# Mutating a nanobody against a protein adenylyltransferase

The target, a protein adenylyltransferase from the Bacteroidota/Chlorobiota group: MSKYTTNEEESQCLPNRLGLTRPGEIAEAEFEGFLLAEIMLTETLTTATRFDCQYIRNIHKLALKELYTFAGRYRTVNMSKGGFLFPSALFIPQSMQFFEDEILKKLPDTYPDKASLAKDVAIVHGELLFIHPFREGNGRTARILANLMVRKQGYEGLRFDKIHFRDYVVAVQRVSEKNYLPMQRIIETIF

The starting nanobody (VHH): QLQLVESGGGLVQAGGSMRLSCAASGSIRKKVFGWHRQAPGKQRELVAAILSYKSLYDDSVKGRFTISRDNTKNTVYLQMNSLKVEDTAVYYCARLYAGPKDYKYWGQGTQVTVSS

The predicted pose of the binder on its target:
């Protein structure tokens, strides 16, 4: 498991509101923040809930507002991970707006079956991970959104703990070609 | 699974105080707990949570409610001061964790009724 490459030593932590300096303490605080955000958002989820960019920023904000000042805001630094370069920070607002207009706004209110839902979940999940709009917490934000999408339809959450990490990374990379089938297969398997 | 039993609810006049207790069947150390409430006709909402590093509160109760724990008694508390009629609800204690299906985070709850 690799960290984002920017310009920091591996043992250093991002600046944070709690003054935490040990990676284990940061990881625990992040875990607890995302746990609360998922619980709170699941509890307020209704059949009328719409998933737009403001909603996505709100997931991130609820999870990280006690830890990071950047909670709920798009990154302004370029990032890479494992040799993969994410889209330039300069274009994140435009990419997220396009994602909202062409994908999020077109999601149906209801789905006739798991397969049609899994297809849209895979598209949303893959695109959000590919755009990678935040300084930290992109994976967990994307997974919470996927869980909320399926819970809105009356299903239980997805079993992300069962995915094979290498297949998942490959699936995200294939989104650059608008090939969502690898991600769709993963989503169907963990349903 | 950790069993949780809520107690301490009842009828109280507006402006009064009440302490809810959540007794656990085992250790509560390093676990995350929340108090939730559900008023008639409303969705259940997280009111307070106790984390490893801090406690968090919904804006509607901040400054009036305090969540705490006693690790030696395996009990989580909710101290409610300056109670308002709007605080009338069934209050539920829950261990908060991301888990597989069949998670019920709360028991039967304890009724708090605030009269004017």
């Amino acid at each position: 498991m690799s960290k984002y490459t920017t310009n920091e030593e591996e043992s250093q932590c991002l600046p944070n509101r709690l003054g935490l300096t040990r990676p284990g303490e940061i990881a625990e605080a992040e875990f607890e923040g995302f746990l609360l955000a998922e619980i709170m958002l699941t509890e307020t989820l209704t059949t009328a809930t719409r998933f737009d960019c403001q909603y996505i920023r709100n997931i991130h904000k609820l999870a990280l507002k006690e830890l990071y000042t950047f909670a709920g805001r798009y990154r302004t630094v370029n990032m890479s991970k494992g040799g993969f370069l994410f889209p330039s920070a300069l274009f994140i607002p435009q990419s997220m707006q396009f994602f909202e207009d062409e994908i999020l706004k077109k999601l149906p209110d209801t789905y006739p079956d798991k397969a049609s839902l899994a297809k849209d979940v895979a598209i949303v999940h893959g695109e959000l991970l590919f755009i990678h709009p935040f300084r930290e917490g992109n994976g967990r934000t994307a997974r919470i959104l996927a869980n909320l999408m399926v819970r809105k339809q009356g299903y239980e959450g997805l079993r992300f703990d069962k995915i094979h990490f290498r297949d998942y990374v490959v699936a995200v990379q294939r989104v650059s070609e608008k090939n969502y089938l690898p991600m769709q297969r993963i989503i169907e398997t963990i349903f | 699974q950790l069993q949780l039993v809520e107690s301490g609810g009842g009828l109280v006049q507006a402006g009064g105080s009440m302490r809810l207790s959540c007794a656990a069947s085992g250790s509560i150390r390093k676990k995350v707990f929340g108090w939730h409430r559900q008023a008639p006709g409303k969705q259940r909402e997280l009111v307070a949570a106790i984390l490893s590093y801090k406690s968090l509160y919904d804006d509607s109760v901040k400054g009036r409610f305090t969540i705490s724990r006693d690790n030696t008694k395996n009990t989580v508390y909710l101290q409610m001061n300056s109670l308002k009629v709007e605080d009338t609800a069934v209050y539920y204690c829950a261990r908060l964790y991301a888990g597989p299906k069949d998670y019920k985070y709360w028991g039967q709850g304890t009724q708090v009724t605030v009269s004017s």

The target site is mostly helical. It mixes nonpolar L35, L36, I39 and M40 with charged E32, E43 and R151, and takes in loop residues such as L20 and E156.

All structures and binding outcomes here are computed predictions, not measured results. Numbering runs sequentially along each chain, with no antibody scheme. Each variant is made from and compared with the working design, the best so far.

## L51V/S52F

The starting nanobody has no reliable placement on the target, so its contacts are unknown. What happens when CDR2 gets a smaller side chain at 51 and an aromatic ring at 52?

Result: The variant is less likely to bind, by the model. It also lacks a settled pose, so contacts cannot explain why.

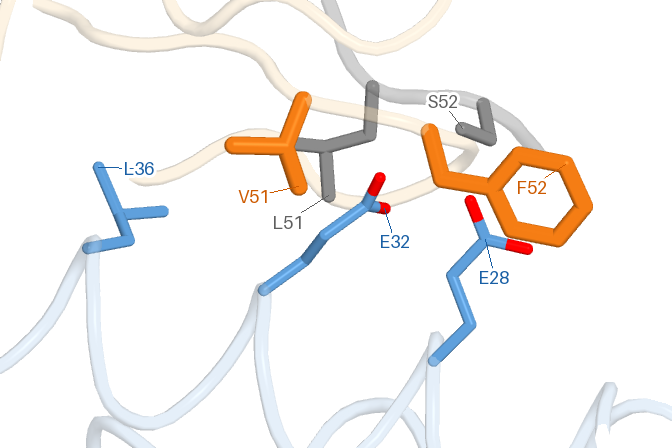
L51V/S52F, with old side chains in gray, new ones in orange, and target E28, E32 and L36 in blue. Each close-up shows one of several predicted models, with close polar atoms joined by dashes; the discussion ignores those that don't recur across predictions.

## V32T/A49T/L96F

With contacts still unknown, what comes of polar threonines in CDR1 and CDR2, plus phenylalanine in CDR3?

Result: The modelled interaction gets weaker. The placement stays uncertain, and no single mutation can be blamed.

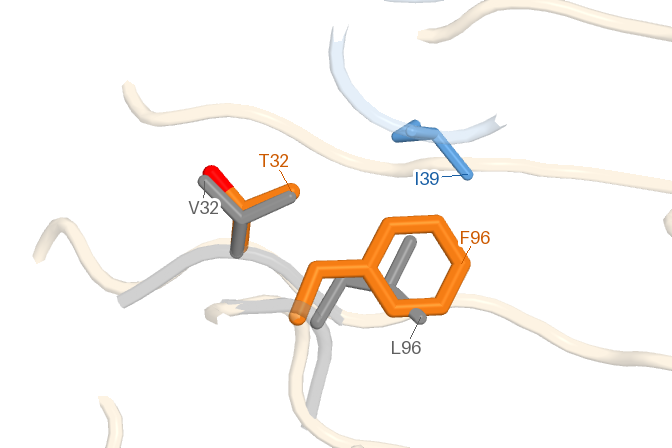
L96F and V32T with target I39, the old binder overlaid on the new pose.

## A49R/L51Y/Y53R

How does the still unplaced CDR2 respond to two positively charged arginines and a tyrosine at 51?

Result: By the model, binding becomes less likely, with no dependable pose to suggest a cause.

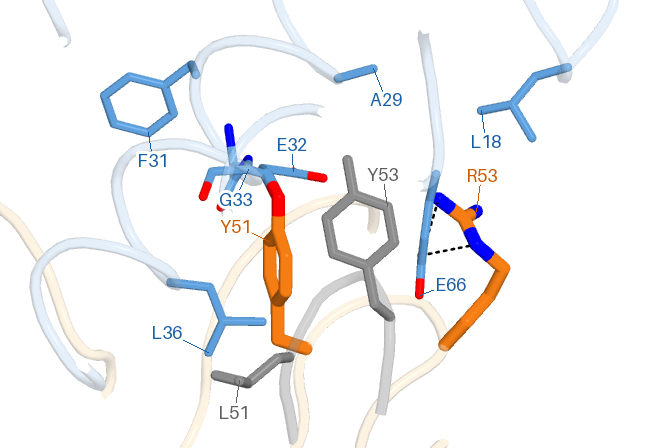
Y53R and L51Y with target A29, E32 and L36, the old binder overlaid on the new pose.

## S52N

Binder S52 in CDR2 has no known partner. What if its hydroxyl gives way to a longer amide?

Result: The modelled interaction gets stronger, and S52N enters the working design. The nanobody now takes a defined pose, with N52 hydrogen-bonded to target E32. An amide can donate to a carboxylate, which may help position the loop.

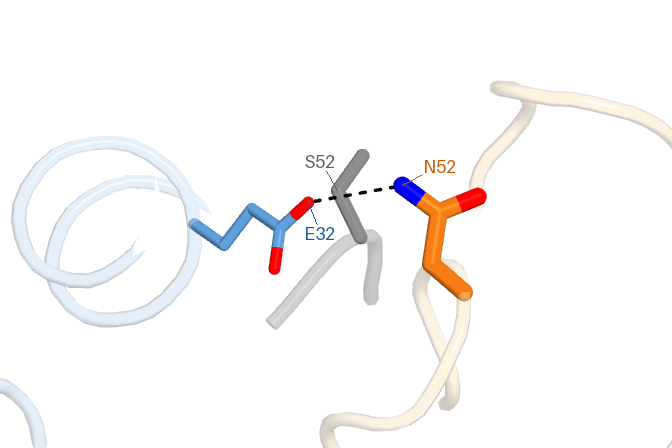
S52N with target E32, the old binder overlaid on the new pose.

## I50V

Binder I50 in CDR2 only grazes target L36. Does removing one carbon matter?

Result: The modelled interaction is essentially unchanged, and the working design keeps I50. Valine grazes L36 too, so the extra carbon probably contributes little.

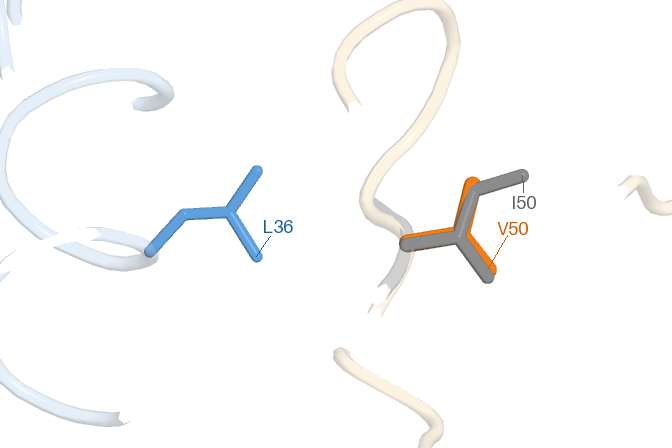
I50V with target L36.

## I50L

What if the same isoleucine, lightly touching target L36, becomes its isomer leucine?

Result: The variant is far less likely to bind, by the model, and loses its defined pose. So slight a contact cannot explain this. Isoleucine and valine both branch next to the backbone, a shape the loop may need.

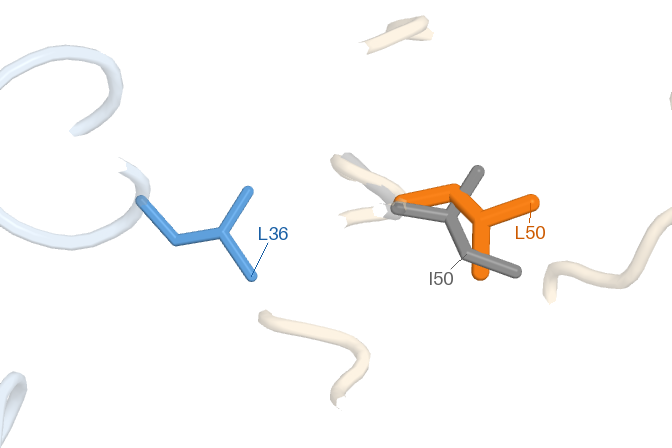
I50L with target L36, overlaid on the earlier design's pose.

## I50V/N52H/A98F

In CDR2, I50 brushes target L36 and N52 bonds to E32, while CDR3's A98 skims target L35 and I39. How does valine at 50 fare alongside rings at 52 and 98?

Result: The modelled interaction gets much weaker, and the placement becomes uncertain. I50V was neutral alone, so suspicion falls on the two bulkier residues or the combination.

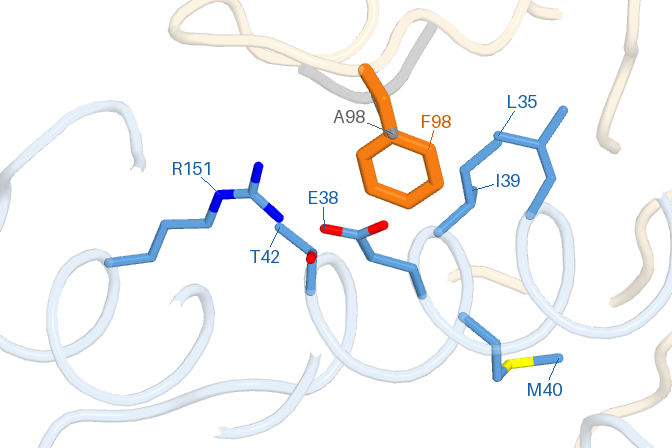
A98F with target L35, E38 and I39, overlaid on the earlier design's pose.

## N52D

Binder N52 hydrogen-bonds to target E32. What does the similarly shaped aspartate do there?

Result: Binding is far less likely, by the model, and no reliable pose remains. A likely reason is that a hydrogen-bond donor has become a negative charge facing another.

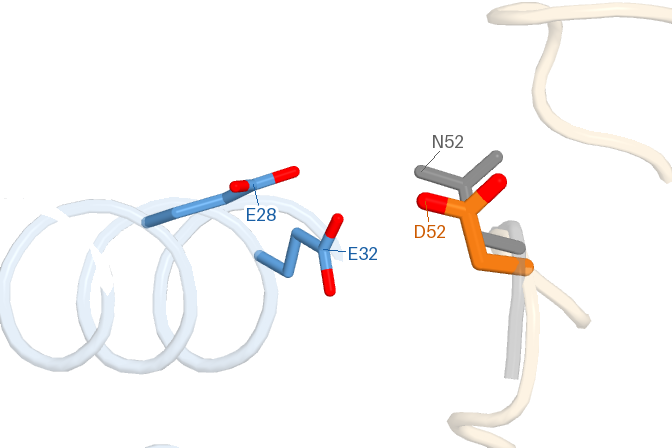
N52D with target E28 and E32, overlaid on the earlier design's pose.

## K54I

Binder K54 in CDR2 rests against target A29 and E32. What follows when this flexible, charged residue becomes a branched hydrocarbon?

Result: The modelled interaction gets much stronger, and K54I is carried forward. I54 keeps both partners, adds target G33, L36 and E66, and hydrogen-bonds to E32 through its backbone. The target's small A29 and G33 probably leave a hollow that suits a nonpolar group.

Elsewhere, binder V32 meets target L36 and Y53 meets L20, while L51 leaves L35. Binder N52 now bonds to E32 through its backbone instead of its side chain.

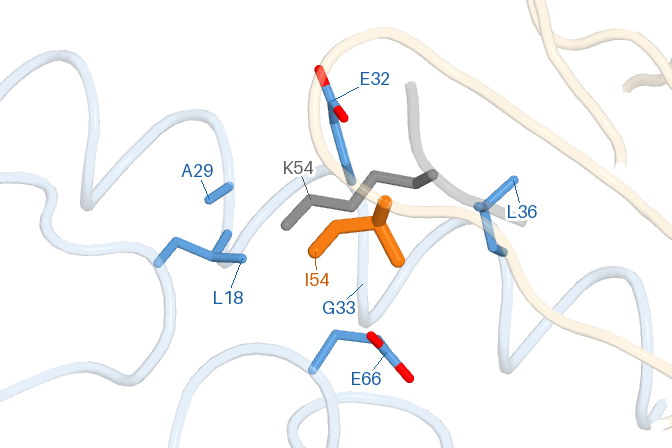
K54I with target A29, E32, G33, L36 and E66.

## V32M/I54S/G99W

CDR1's V32 lies against target L35, L36 and I39, CDR2's I54 covers the patch around G33, and CDR3's G99 just reaches R151. What if 32 and 99 grow while 54 turns small and polar?

Result: By the model, the variant is much less likely to bind, and it has no settled placement. Losing the isoleucine's packing is a plausible cause, though either larger residue could also crowd the interface.

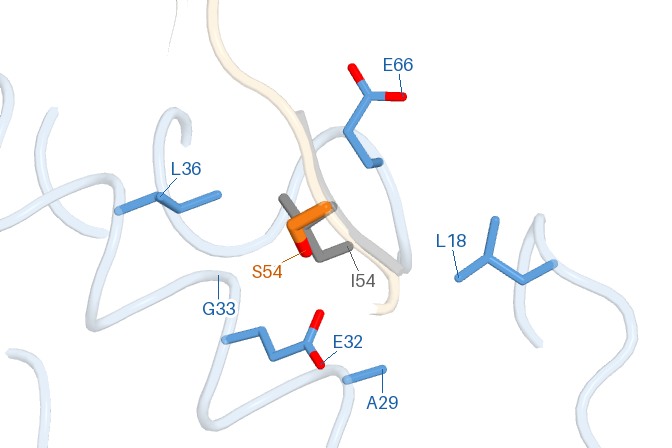
I54S with target A29, E32, G33 and L36.

## L56D/Y57F/D58L

In CDR2, L56 nestles against target L36, A37, M40 and L62, while Y57 and D58 brush M40. What comes of swapping the leucine and aspartate and removing the tyrosine's hydroxyl?

Result: The modelled interaction gets far weaker, and the pose shifts. D56 forms a salt bridge with target K65 but loses L36 and A37. F57 still brushes M40, and L58 has no lasting partner. The contacts that binder V32 and Y53 gained with K54I disappear. Putting a charge on a nonpolar patch may cost more than the salt bridge returns, although L56D is not tested alone.

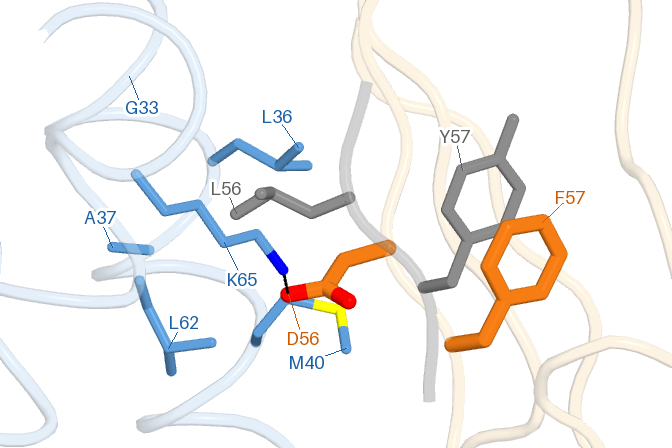
L56D and Y57F with target L36, M40, L62 and K65.

## S55Y

Binder S55 in CDR2 makes only glancing contact with target L36 and E66. How does a large aromatic residue fare here?

Result: Binding becomes far less likely, by the model, and the pose is no longer dependable. There may be too little room for the ring.

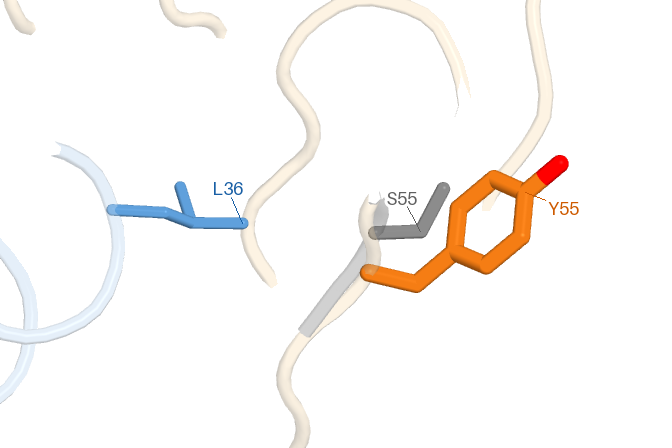
S55Y with target L36.

## N52S/P100K

The backbone of binder N52 bonds to target E32, and CDR3's P100 leans on target E156. What happens with serine back at 52 and lysine at 100?

Result: The modelled interaction gets stronger, and both mutations join the working design. S52 bonds to E32 through both backbone and side chain, while K100 finds no stable partner. At target E43, binder H36 and Y103 gain contacts and K104 loses its salt bridge.

Asparagine beat serine earlier, so the preference at 52 may depend on having I54 nearby, but the two mutations' effects cannot be separated.

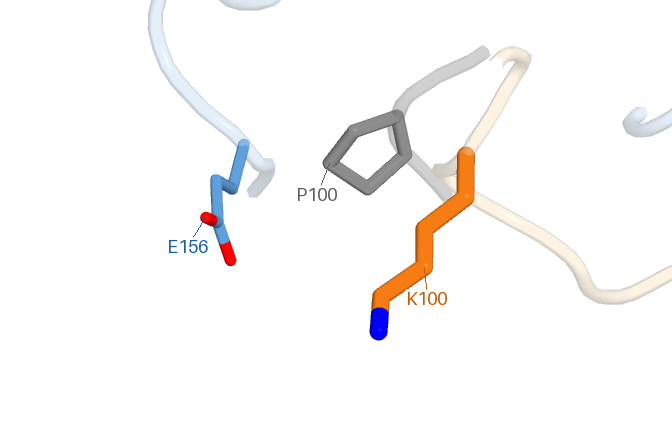
P100K with target E156.

## L51S/S52T/Y53K

All three CDR2 residues engage target E32, and Y53 also spreads over L20, E25, E28 and A29. What do serine, threonine and lysine do in their places?

Result: The variant is less likely to bind, by the model. Each new residue hydrogen-bonds to E32, but K53 lacks the tyrosine's packing, and binder V32 and H36 lose contacts too. Polar bonds apparently do not make up for the lost surface.

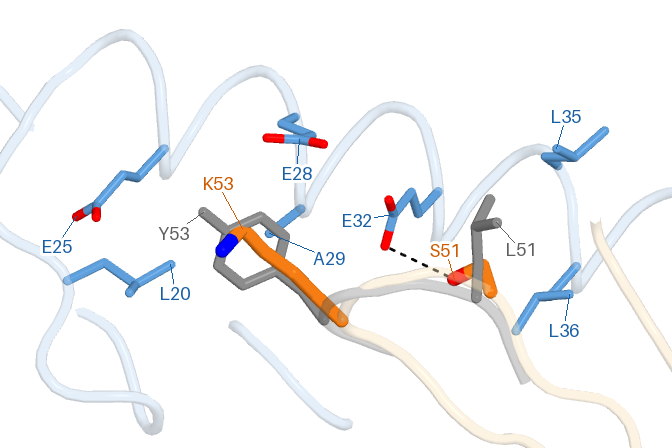
Y53K and L51S with target L20, E25, E28, A29 and E32.

## A98L/K100P/D102Y

In CDR3, A98 skims target L35, E38, I39 and R151, while K100 and D102 have no steady partners. What if 98 and 102 grow and proline returns at 100?

Result: The modelled interaction gets stronger, and all three mutations are kept. L98 settles against target L35, E38 and I39. Y102 covers I39, T42 and E43 and hydrogen-bonds to E43. P100 touches R159 and makes backbone bonds to R151 and G157.

Nearby, binder G99 bonds to target R151, K101 trades E43 for a salt bridge with E156, and Y103 leaves E43. Fuller coverage of the helix and a stiffer loop may both contribute.

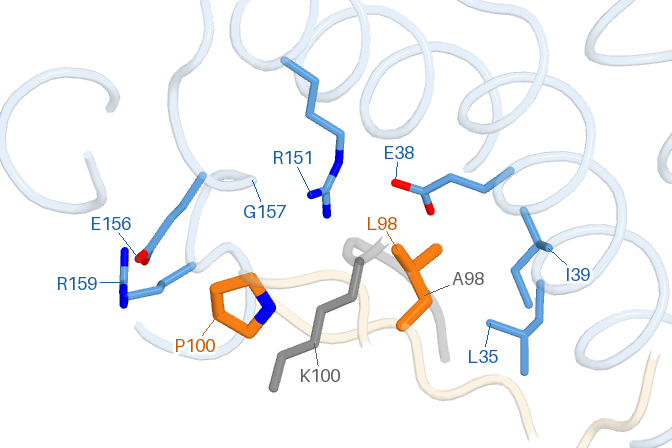
K100P and A98L with target L35, I39, R151 and G157, the old binder overlaid on the new pose.

## K54I/A98L/D102Y

The best design overall: QLQLVESGGGLVQAGGSMRLSCAASGSIRKKVFGWHRQAPGKQRELVAAILSYISLYDDSVKGRFTISRDNTKNTVYLQMNSLKVEDTAVYYCARLYLGPKYYKYWGQGTQVTVSS

With these net mutations, it is far more likely to bind than the start, by the model, and its interface is predicted with confidence.

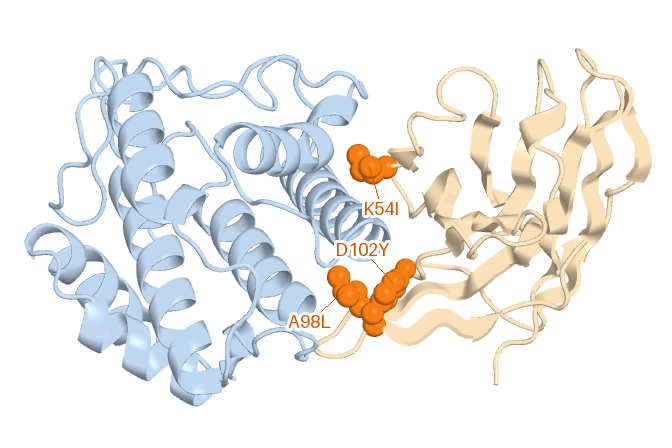
The final complex, with the target in pale blue, the binder in pale orange and side chains that differ from the start as orange spheres.

## What does this target want from a binder?

The predictions favor nonpolar coverage of the target helix from A29 to E43. Binder I54 has the clearest support, since its mutation is tested alone. Aliphatic V32, L56 and L98 and aromatic Y53 and Y102 extend the coverage, though their evidence comes from combined mutations.

Polar contacts frame this packing. Target E32 favors a small neutral donor at binder 52, serine or asparagine depending on context. Target E43 pairs with binder H36, Y102 and K104, while binder residues 99 to 101 hold R151, E156 and G157 through backbone bonds and a lysine.

The predictions disfavor an acid at binder 52, leucine at 50 and tyrosine at 55, and less certainly a charge at 56 or loss of the ring at 53. Even positions that hardly touch the target can be sensitive to shape.